# Shaping a nanobody against a RiboL-PSP-HEPN domain

A tryptophan, with its broad two-ring side chain, lies in a helical stretch of the target, a RiboL-PSP-HEPN domain-containing protein from the Terrabacteria group. The binder is a nanobody, changed here one residue at a time. All the structures and outcomes below are computed, and none has been measured in a laboratory.

Target sequence, possibly one domain of the protein: MSAPLLSLDAENSQRLINQTLAAHREMIDALSLSDSRARRLAAVNVADREQLQRQATLVRFLSITESFCTERLLIEMEKAMAATSHPGAQVMWEDSHDRAIGTWDSLKQTYKSWLGVDPKLWETLLILAKARNAVAHGYGQLTWKQQRDPNKRRTMEGNFRKFGITMDGTRVVLAEKSIDDSADVCHTFIRSLDEALRIRS

Starting nanobody: EVQLVESGGGLVQPGGSLRLSCAASDYTLSNLLVGWYRQAPGKGREFVAAIFFFDVTGYADSVKGRFTISRDNSKNTVYLQMNSLRAEDTAVYYCAAVAFRRGAKTYWGQGTQVTVSS

Structure prediction before any mutation:
């Protein structure tokens, strides 16, 4: 029995993840070669540029995965609304879909609770999204909201370590392991969501 | 299978109020689109009000400003508060829930009679 075909949207998303990862690895390799030649100048500058590249890559992975997840949700919910003759359903969906796609928690709730779709790795993506938030909104450091509750911060930092993400004070430090693992999680999530949607219909 | 039980119907004078309740067993109402419909003798069912996720609500024009739909997730119950009742509100009121997981299947209660009469 052959492996199930991915939808076109899932194939496109997987291709974008792969292209992003390949471009990332080419840039990291180029920076490492430059480091060989610039050893007498400043090794710290190369390390800073590697972090900027890792940050951009993580943000890109999450953007691709979120776009797939939100676009597929909207398509499936509109199909479900069209299948019902309940006149209030279509109006209510139009008024509420922005809330359904507004956060990872609302996406998860809508997929699981109302569509009965439960792909693997929701909680794992939430960990990566918190790292992305520090990278994108905290200038590479934990945001004020992430620092407010010491217990939640400790839990979050413990989860970050599972991805090779370490802390230098409040600064989030990504490793190449962080990027490789993030790509694998995004690939697995997209495939799992796509399969769950196909089996549902 | 979702089982819906309506209550709170009865006889009331014009201008009066009633509060209908729709309770579910065996399923969580907050995971469904829940609405109230009504059917007067010899007529089809007509939409009255609905509540959806994030407590987004919608109303038929004929009841706006007089009826309020709400949900209490701790009691797994949806309410329809009906104020300023009129004779034309007389009908059997049905609770309906839509389960999107399985082809947007609609589940109906057995109905509760509301009679507005002087």
């Amino acid at each position: 029995m052959s492996a199930p075909l991915l939808s076109l949207d899932a194939e496109n998303s997987q291709r974008l993840i792969n292209q992003t990862l390949a471009a990332h690895r080419e840039m990291i390799d180029a920076l490492s070669l430059s480091d060989s030649r610039a050893r007498r100048l400043a090794a710290v500058n190369v390390a800073d540029r590697e972090q900027l590249q890792r940050q951009a890559t993580l943000v890109r992975f999450l953007s691709i995965t979120e776009s797939f997840c939100t676009e597929r949700l909207l398509i499936e919910m509109e199909k479900a609304m069209a299948a019902t003759s309940h006149p209030g359903a279509q109006v209510m969906w139009e008024d509420s879909h922005d809330r359904a796609i507004g956060t990872w928690d609302s996406l998860k709730q809508t997929y699981k609770s109302w569509l009965g779709v439960d792909p693997k790795l929701w909680e794992t993506l939430l960990i990566l999204a918190k790292a992305r938030n520090a990278v994108a909104h905290g200038y590479g450091q934990l945001t004020w909201k992430q620092q407010r509750d010491p217990n939640k911060r400790r839990t979050m930092e413990g989860n970050f370590r599972k991805f090779g993400i370490t802390m230098d004070g409040t600064r989030v430090v990504l490793a190449e392991k962080s990027i490789d693992d993030s790509a694998d999680v995004c690939h697995t999530f997209i495939r799992s969501l796509d399969e769950a949607l196909r089996i549902r219909s | 299978e979702v089982q819906l039980v309506e209550s709170g119907g009865g006889l009331v004078q014009p201008g009066g109020s009633l509060r209908l309740s729709c309770a579910a067993s065996d399923y969580t109402l907050s995971n469904l689109l829940v609405g109230w419909y009504r059917q007067a003798p010899g007529k089809g069912r007509e939409f009255v009000a609905a509540i959806f996720f994030f407590d987004v609500t919608g109303y038929a024009d004929s009841v706006k400003g007089r009826f309020t739909i709400s949900r209490d997730n701790s009691k797994n119950t949806v309410y329809l508060q009906m104020n300023s009742l009129r004779a034309e509100d007389t009908a059997v009121y049905y609770c309906a829930a839509v389960a999107f997981r399985r082809g947007a299947k609609t589940y109906w209660g057995q109905g509760t009679q509301v009679t507005v009469s002087s």

Numbering runs sequentially along each chain and follows no antibody scheme. CDR1, CDR2 and CDR3 are the nanobody's variable loops, and every change is to the nanobody. Each variant is compared with the current lead, at first the starting design.

## F53R

F53 lies in CDR2 and has no contacts to assign, since the starting design cannot be placed reliably on the target. What does a positive charge do in place of its ring?

Prediction: The variant ranks lower. Its placement is also uncertain, so no contact explains the drop.

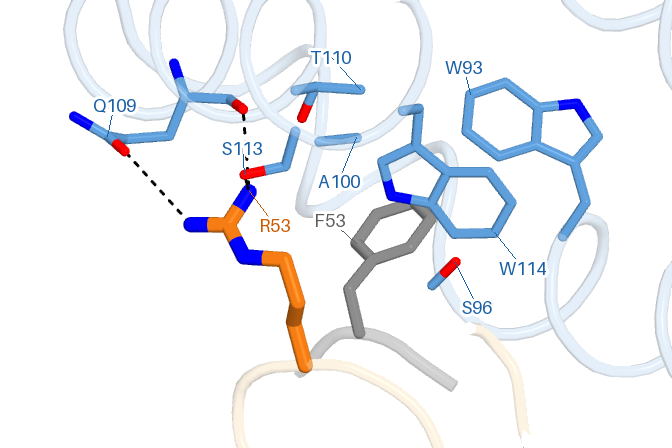
F53R near target W93, S96 and W114, with the old side chain gray, the new one orange and target residues blue. Throughout, dashed lines are the polar contacts of just the one model drawn; the text counts only contacts that most of the models share.

## L33E

L33, in CDR1, likewise has no known partner. How does an acidic side chain compare with leucine?

Prediction: L33E is a poorer predicted binder. It finds no dependable pose, leaving the cause open.

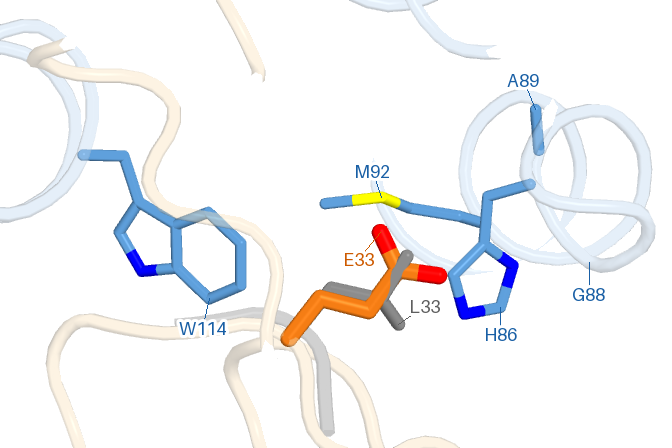
L33E with target H86, A89 and M92.

## G35Q

G35, also in CDR1, has no side chain and no established contacts. What follows from adding a polar one?

Prediction: The ranking is about level, and the change is not kept. Q35 does rest against target H86, but that contact brings no clear advantage.

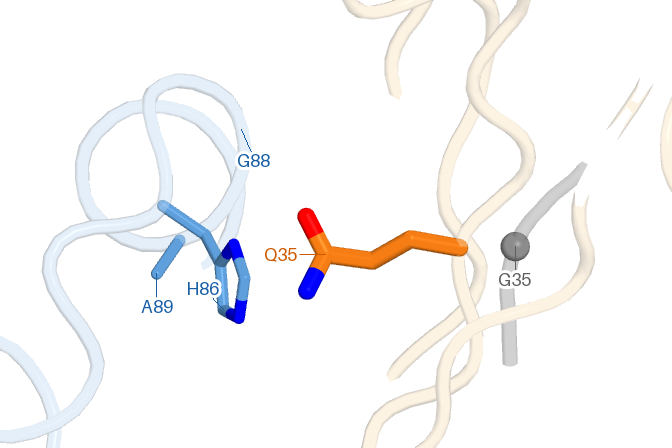
G35Q with target H86, G88 and A89.

## L33Y

The current lead still has L33, its contacts unresolved. How does a large aromatic ring fare here?

Prediction: It underperforms in silico. The complex remains too uncertain to show why.

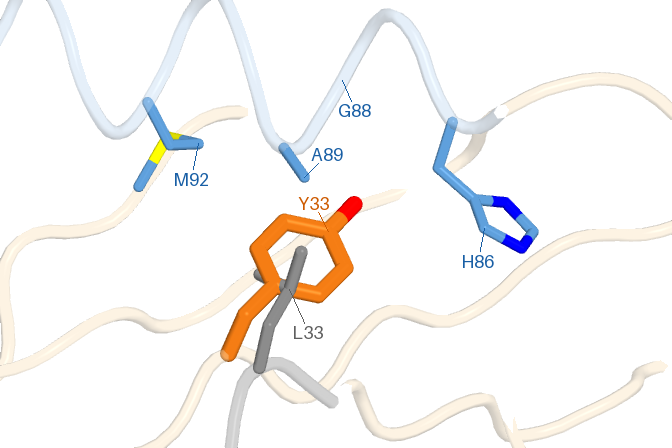
L33Y with target H86, A89 and M92.

## V56T

V56 sits in CDR2, with no reliable contacts so far. Threonine keeps its shape but trades a methyl for a hydroxyl. Does that matter?

Prediction: Hardly at all. The variant ranks about the same, still lacks a settled pose, and is set aside.

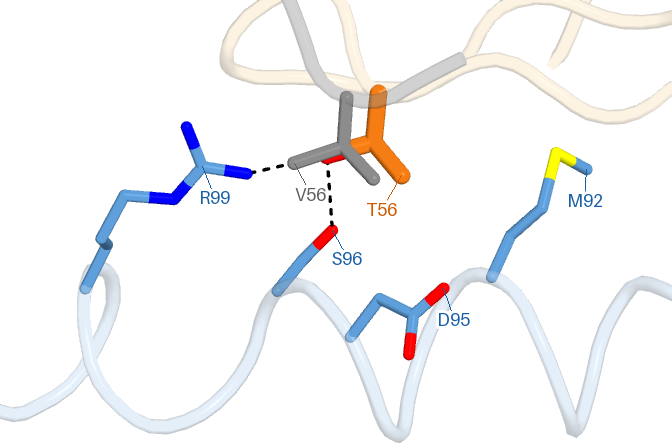
V56T with target M92, D95 and S96.

## F53M

The partners of F53 remain unknown. What happens when its rigid ring becomes a flexible, nonpolar methionine?

Prediction: F53M ranks far higher and becomes the current lead. The nanobody now has a defined pose, with M53 nestled against target W93, S96 and W114. A pliable, uncharged chain probably fits among these tryptophans more easily than a stiff phenylalanine or a charged arginine.

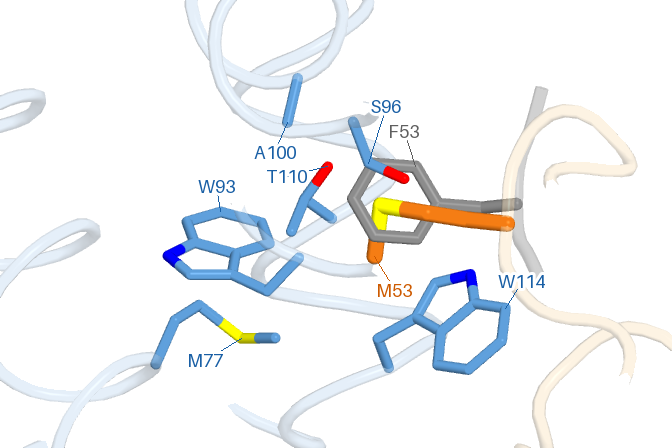
F53M with target W93, S96 and W114.

## V56W

In the current lead, V56 lies against target M92 and D95. What does the much larger tryptophan do there?

Prediction: The variant is a far poorer predicted binder, and the defined pose disappears. The likely cause is crowding against the target helix, since the valine-sized threonine made little difference.

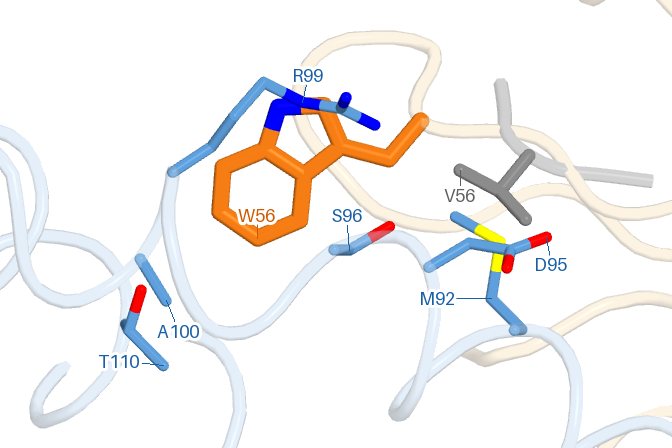
V56W with target M92, D95, S96 and R99.

## F100Y

F100, in CDR3, contacts target A80, M81 and W114, and its backbone hydrogen-bonds to target R200. What is the effect of one hydroxyl on its ring?

Prediction: F100Y ranks far lower, with no trustworthy placement. The ring's surroundings are largely nonpolar and may offer a hydroxyl neither room nor a hydrogen-bond partner.

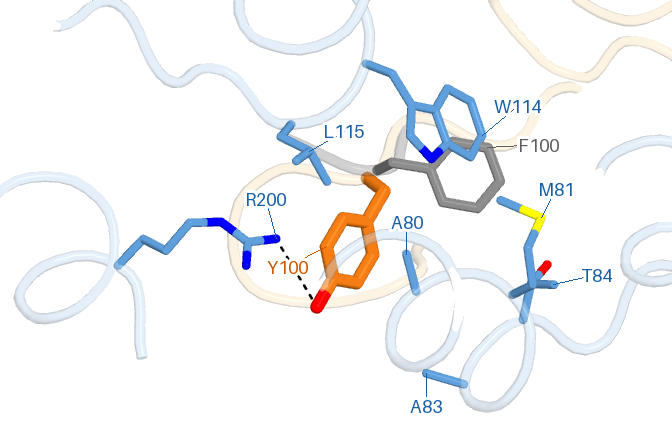
F100Y with target A80, M81, W114 and R200.

## L33V

L33 now leans on target H86. How does the shorter valine compare?

Prediction: It underperforms in silico. V33 still touches H86, and the binder's F100 gains a contact with target M77, so the contacts do not explain the loss. With glutamate and tyrosine also behind, leucine's particular size and nonpolar shape seem to suit this position.

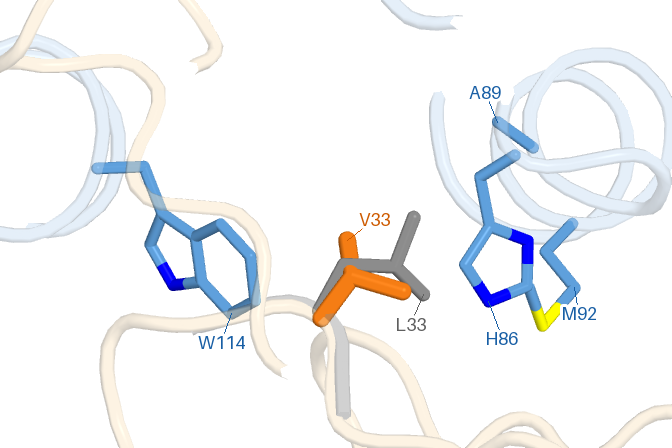
L33V with target H86, A89 and M92.

## F54K

F54, in CDR2, lies across target S96, R99 and A100. What does lysine make of this stretch of helix?

Prediction: The variant ranks far lower and can no longer be positioned with confidence. Lysine gives up a flat packing surface and would put a positive charge near target R99, either of which could be responsible.

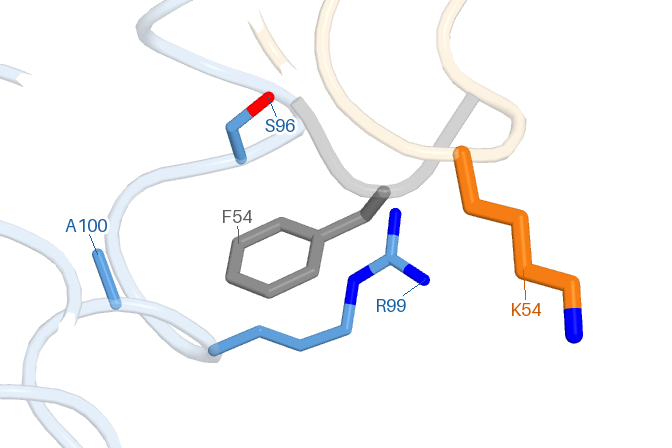
F54K, laid onto the earlier design's pose, with target S96, R99 and A100.

## N31Y

N31, in CDR1, touches only target S113. What changes with a tyrosine in its place?

Prediction: N31Y is a better predicted binder and joins F53M in the current lead. Y31 contacts target Q109, S113 and W114 and forms a hydrogen bond to Q109. Tyrosine's reach and mixed character plausibly suit this spot, where polar residues border a tryptophan.

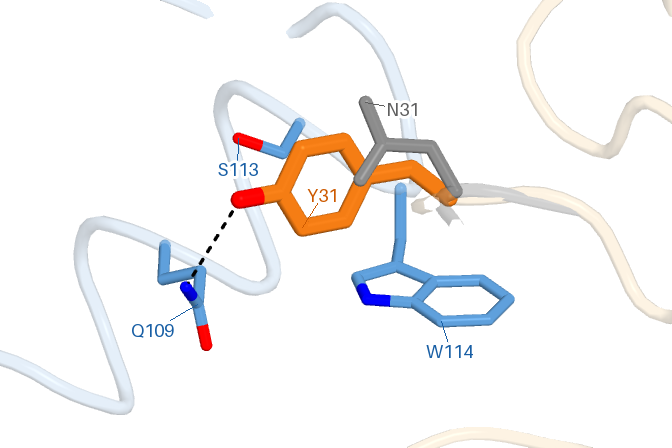
N31Y with target Q109, S113 and W114.

## L32D

The neighbouring L32 only grazes target W114. How does the design respond to aspartate here?

Prediction: It underperforms by a wide margin in silico. D32 still only brushes W114, but other contacts shift. The binder's M53, F54 and F100 lose target W93, S96 and M81 respectively, while F52, M53 and F100 gain target S96, T110 and W93. A small charged residue may unsettle CDR1 and the loops beside it.

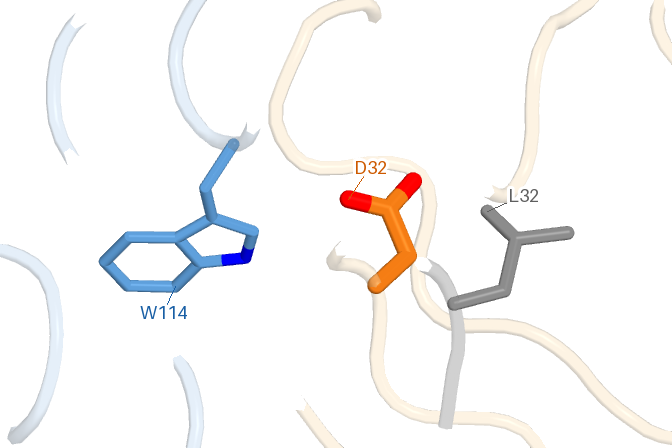
L32D with target W114.

## A104S

A104, in CDR3, sits against target A83 and T84. What does an added hydroxyl do?

Prediction: The two designs rank about equally, so alanine stays. S104 keeps both contacts and hydrogen-bonds to the backbone of target A80. The binder's R101 also gains a hydrogen bond to the backbone of target K112, and F52 reaches target S96. The new bonds may merely replace bonds to water.

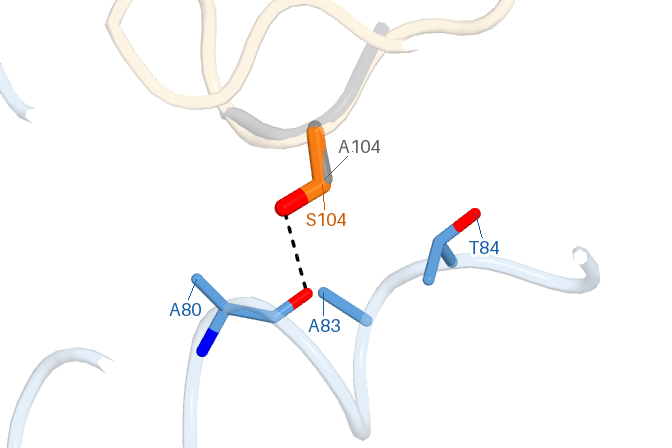
A104S with target A80, A83 and T84.

## V56T in the F53M+N31Y design

V56 contacts target M92 and D95 in the current lead. How does threonine fare in this setting?

Prediction: Again the ranking scarcely moves, and valine is retained. T56 keeps M92, gives up D95 and hydrogen-bonds to target S96. Given the tryptophan result, size appears to count for more here than polarity.

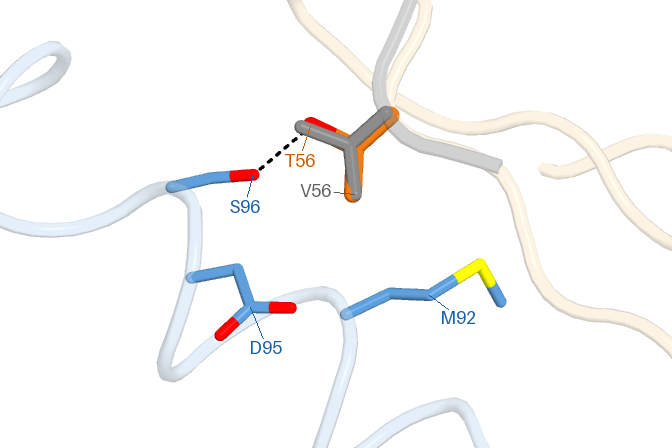
V56T with target M92, D95 and S96.

## F52E

F52, in CDR2, touches target M81, M92, W93 and W114. What follows when glutamate takes its place?

Prediction: F52E is a far poorer predicted binder, without a reliable pose. Methionines and tryptophans form a greasy patch that welcomes a ring, and burying a carboxylate there probably costs too much.

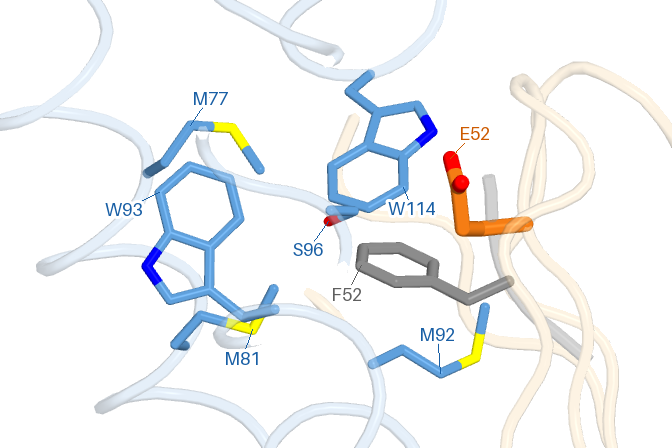
F52E with target M81, M92, W93 and W114.

## V98L

V98, in CDR3, makes only glancing contact with target T84 and H86. What does one more carbon do?

Prediction: The variant ranks lower. L98 settles against T84, but the binder's A104 loses target A83, and R101 trades its backbone-to-backbone hydrogen bond with target W114 for a bond to the backbone of target K112. The extra bulk may nudge CDR3 out of its preferred position.

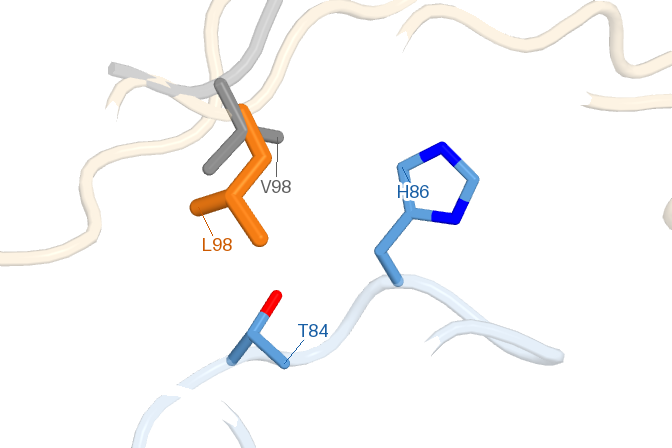
V98L with target T84 and H86.

## L32Y

L32 still lies at the fringe of target W114. How does tyrosine compare with it?

Prediction: The variant performs about as well in silico and is not adopted. Y32 is just as marginal a contact, though the binder's F52 picks up target S96. Taken with the aspartate result, this suggests that a large, uncharged residue here mainly supports the nanobody's own loop.

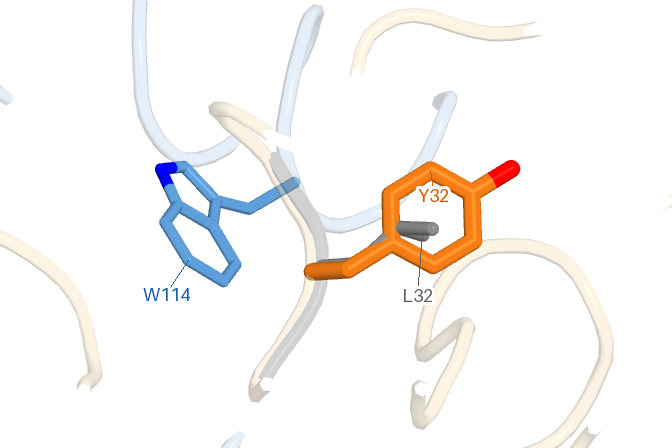
L32Y with target W114.

## G35Y

G35 makes no lasting contact with the target in the current lead. What happens with a tyrosine at this position?

Prediction: G35Y ranks higher and is carried forward. Y35 lies against target H86 and P87 and hydrogen-bonds to the backbone of P87. The binder's T106 and W108 now meet H86, T106 with a hydrogen bond, while L33 loses H86 and Y37 loses P87. The ring probably fills a gap beside this target loop. Glutamine also reached H86 without a gain, though it was tried in the starting design, so the comparison is imperfect.

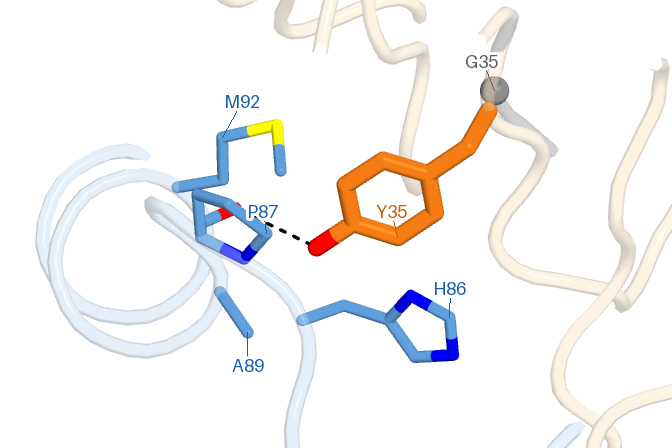
G35Y with target H86 and P87.

## The resulting design

The best design overall is N31Y+G35Y+F53M. It ranks far higher than the start, and its interface is predicted with confidence.

Final nanobody: EVQLVESGGGLVQPGGSLRLSCAASDYTLSYLLVYWYRQAPGKGREFVAAIFMFDVTGYADSVKGRFTISRDNSKNTVYLQMNSLRAEDTAVYYCAAVAFRRGAKTYWGQGTQVTVSS

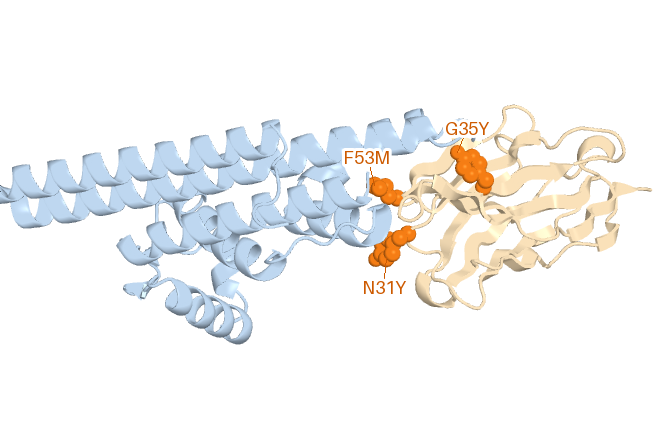
The whole final complex, with the target pale blue, the binder pale orange and the side chains changed at positions 31, 35 and 53 as orange spheres.

## What this target wants

The predictions favor nonpolar side chains over the patch formed by target M81, M92, W93 and W114. On the binder, that means phenylalanine at 52 and 100, a flexible methionine at 53, and another phenylalanine at 54 to cover the adjoining helix near target R99.

Around that patch, they favor tyrosines that both pack and hydrogen-bond. The binder's Y31 does so with target Q109, and Y35 with the loop carrying target H86 and P87. The binder's Y37, T106 and W108 also gather around H86, while R101 bonds to the backbone of target S113 and W114.

Elsewhere on the binder, the modelled preference is for leucine at 33, valine at 98, a small residue such as valine or threonine at 56, and a large, uncharged one at 32. The changes to avoid are charges at 32, 33, 52, 53 and 54, extra bulk at 56 and 98, and a hydroxyl on the ring at 100. An added hydrogen bond, as at 56 or 104, is not in itself enough to make a better predicted binder.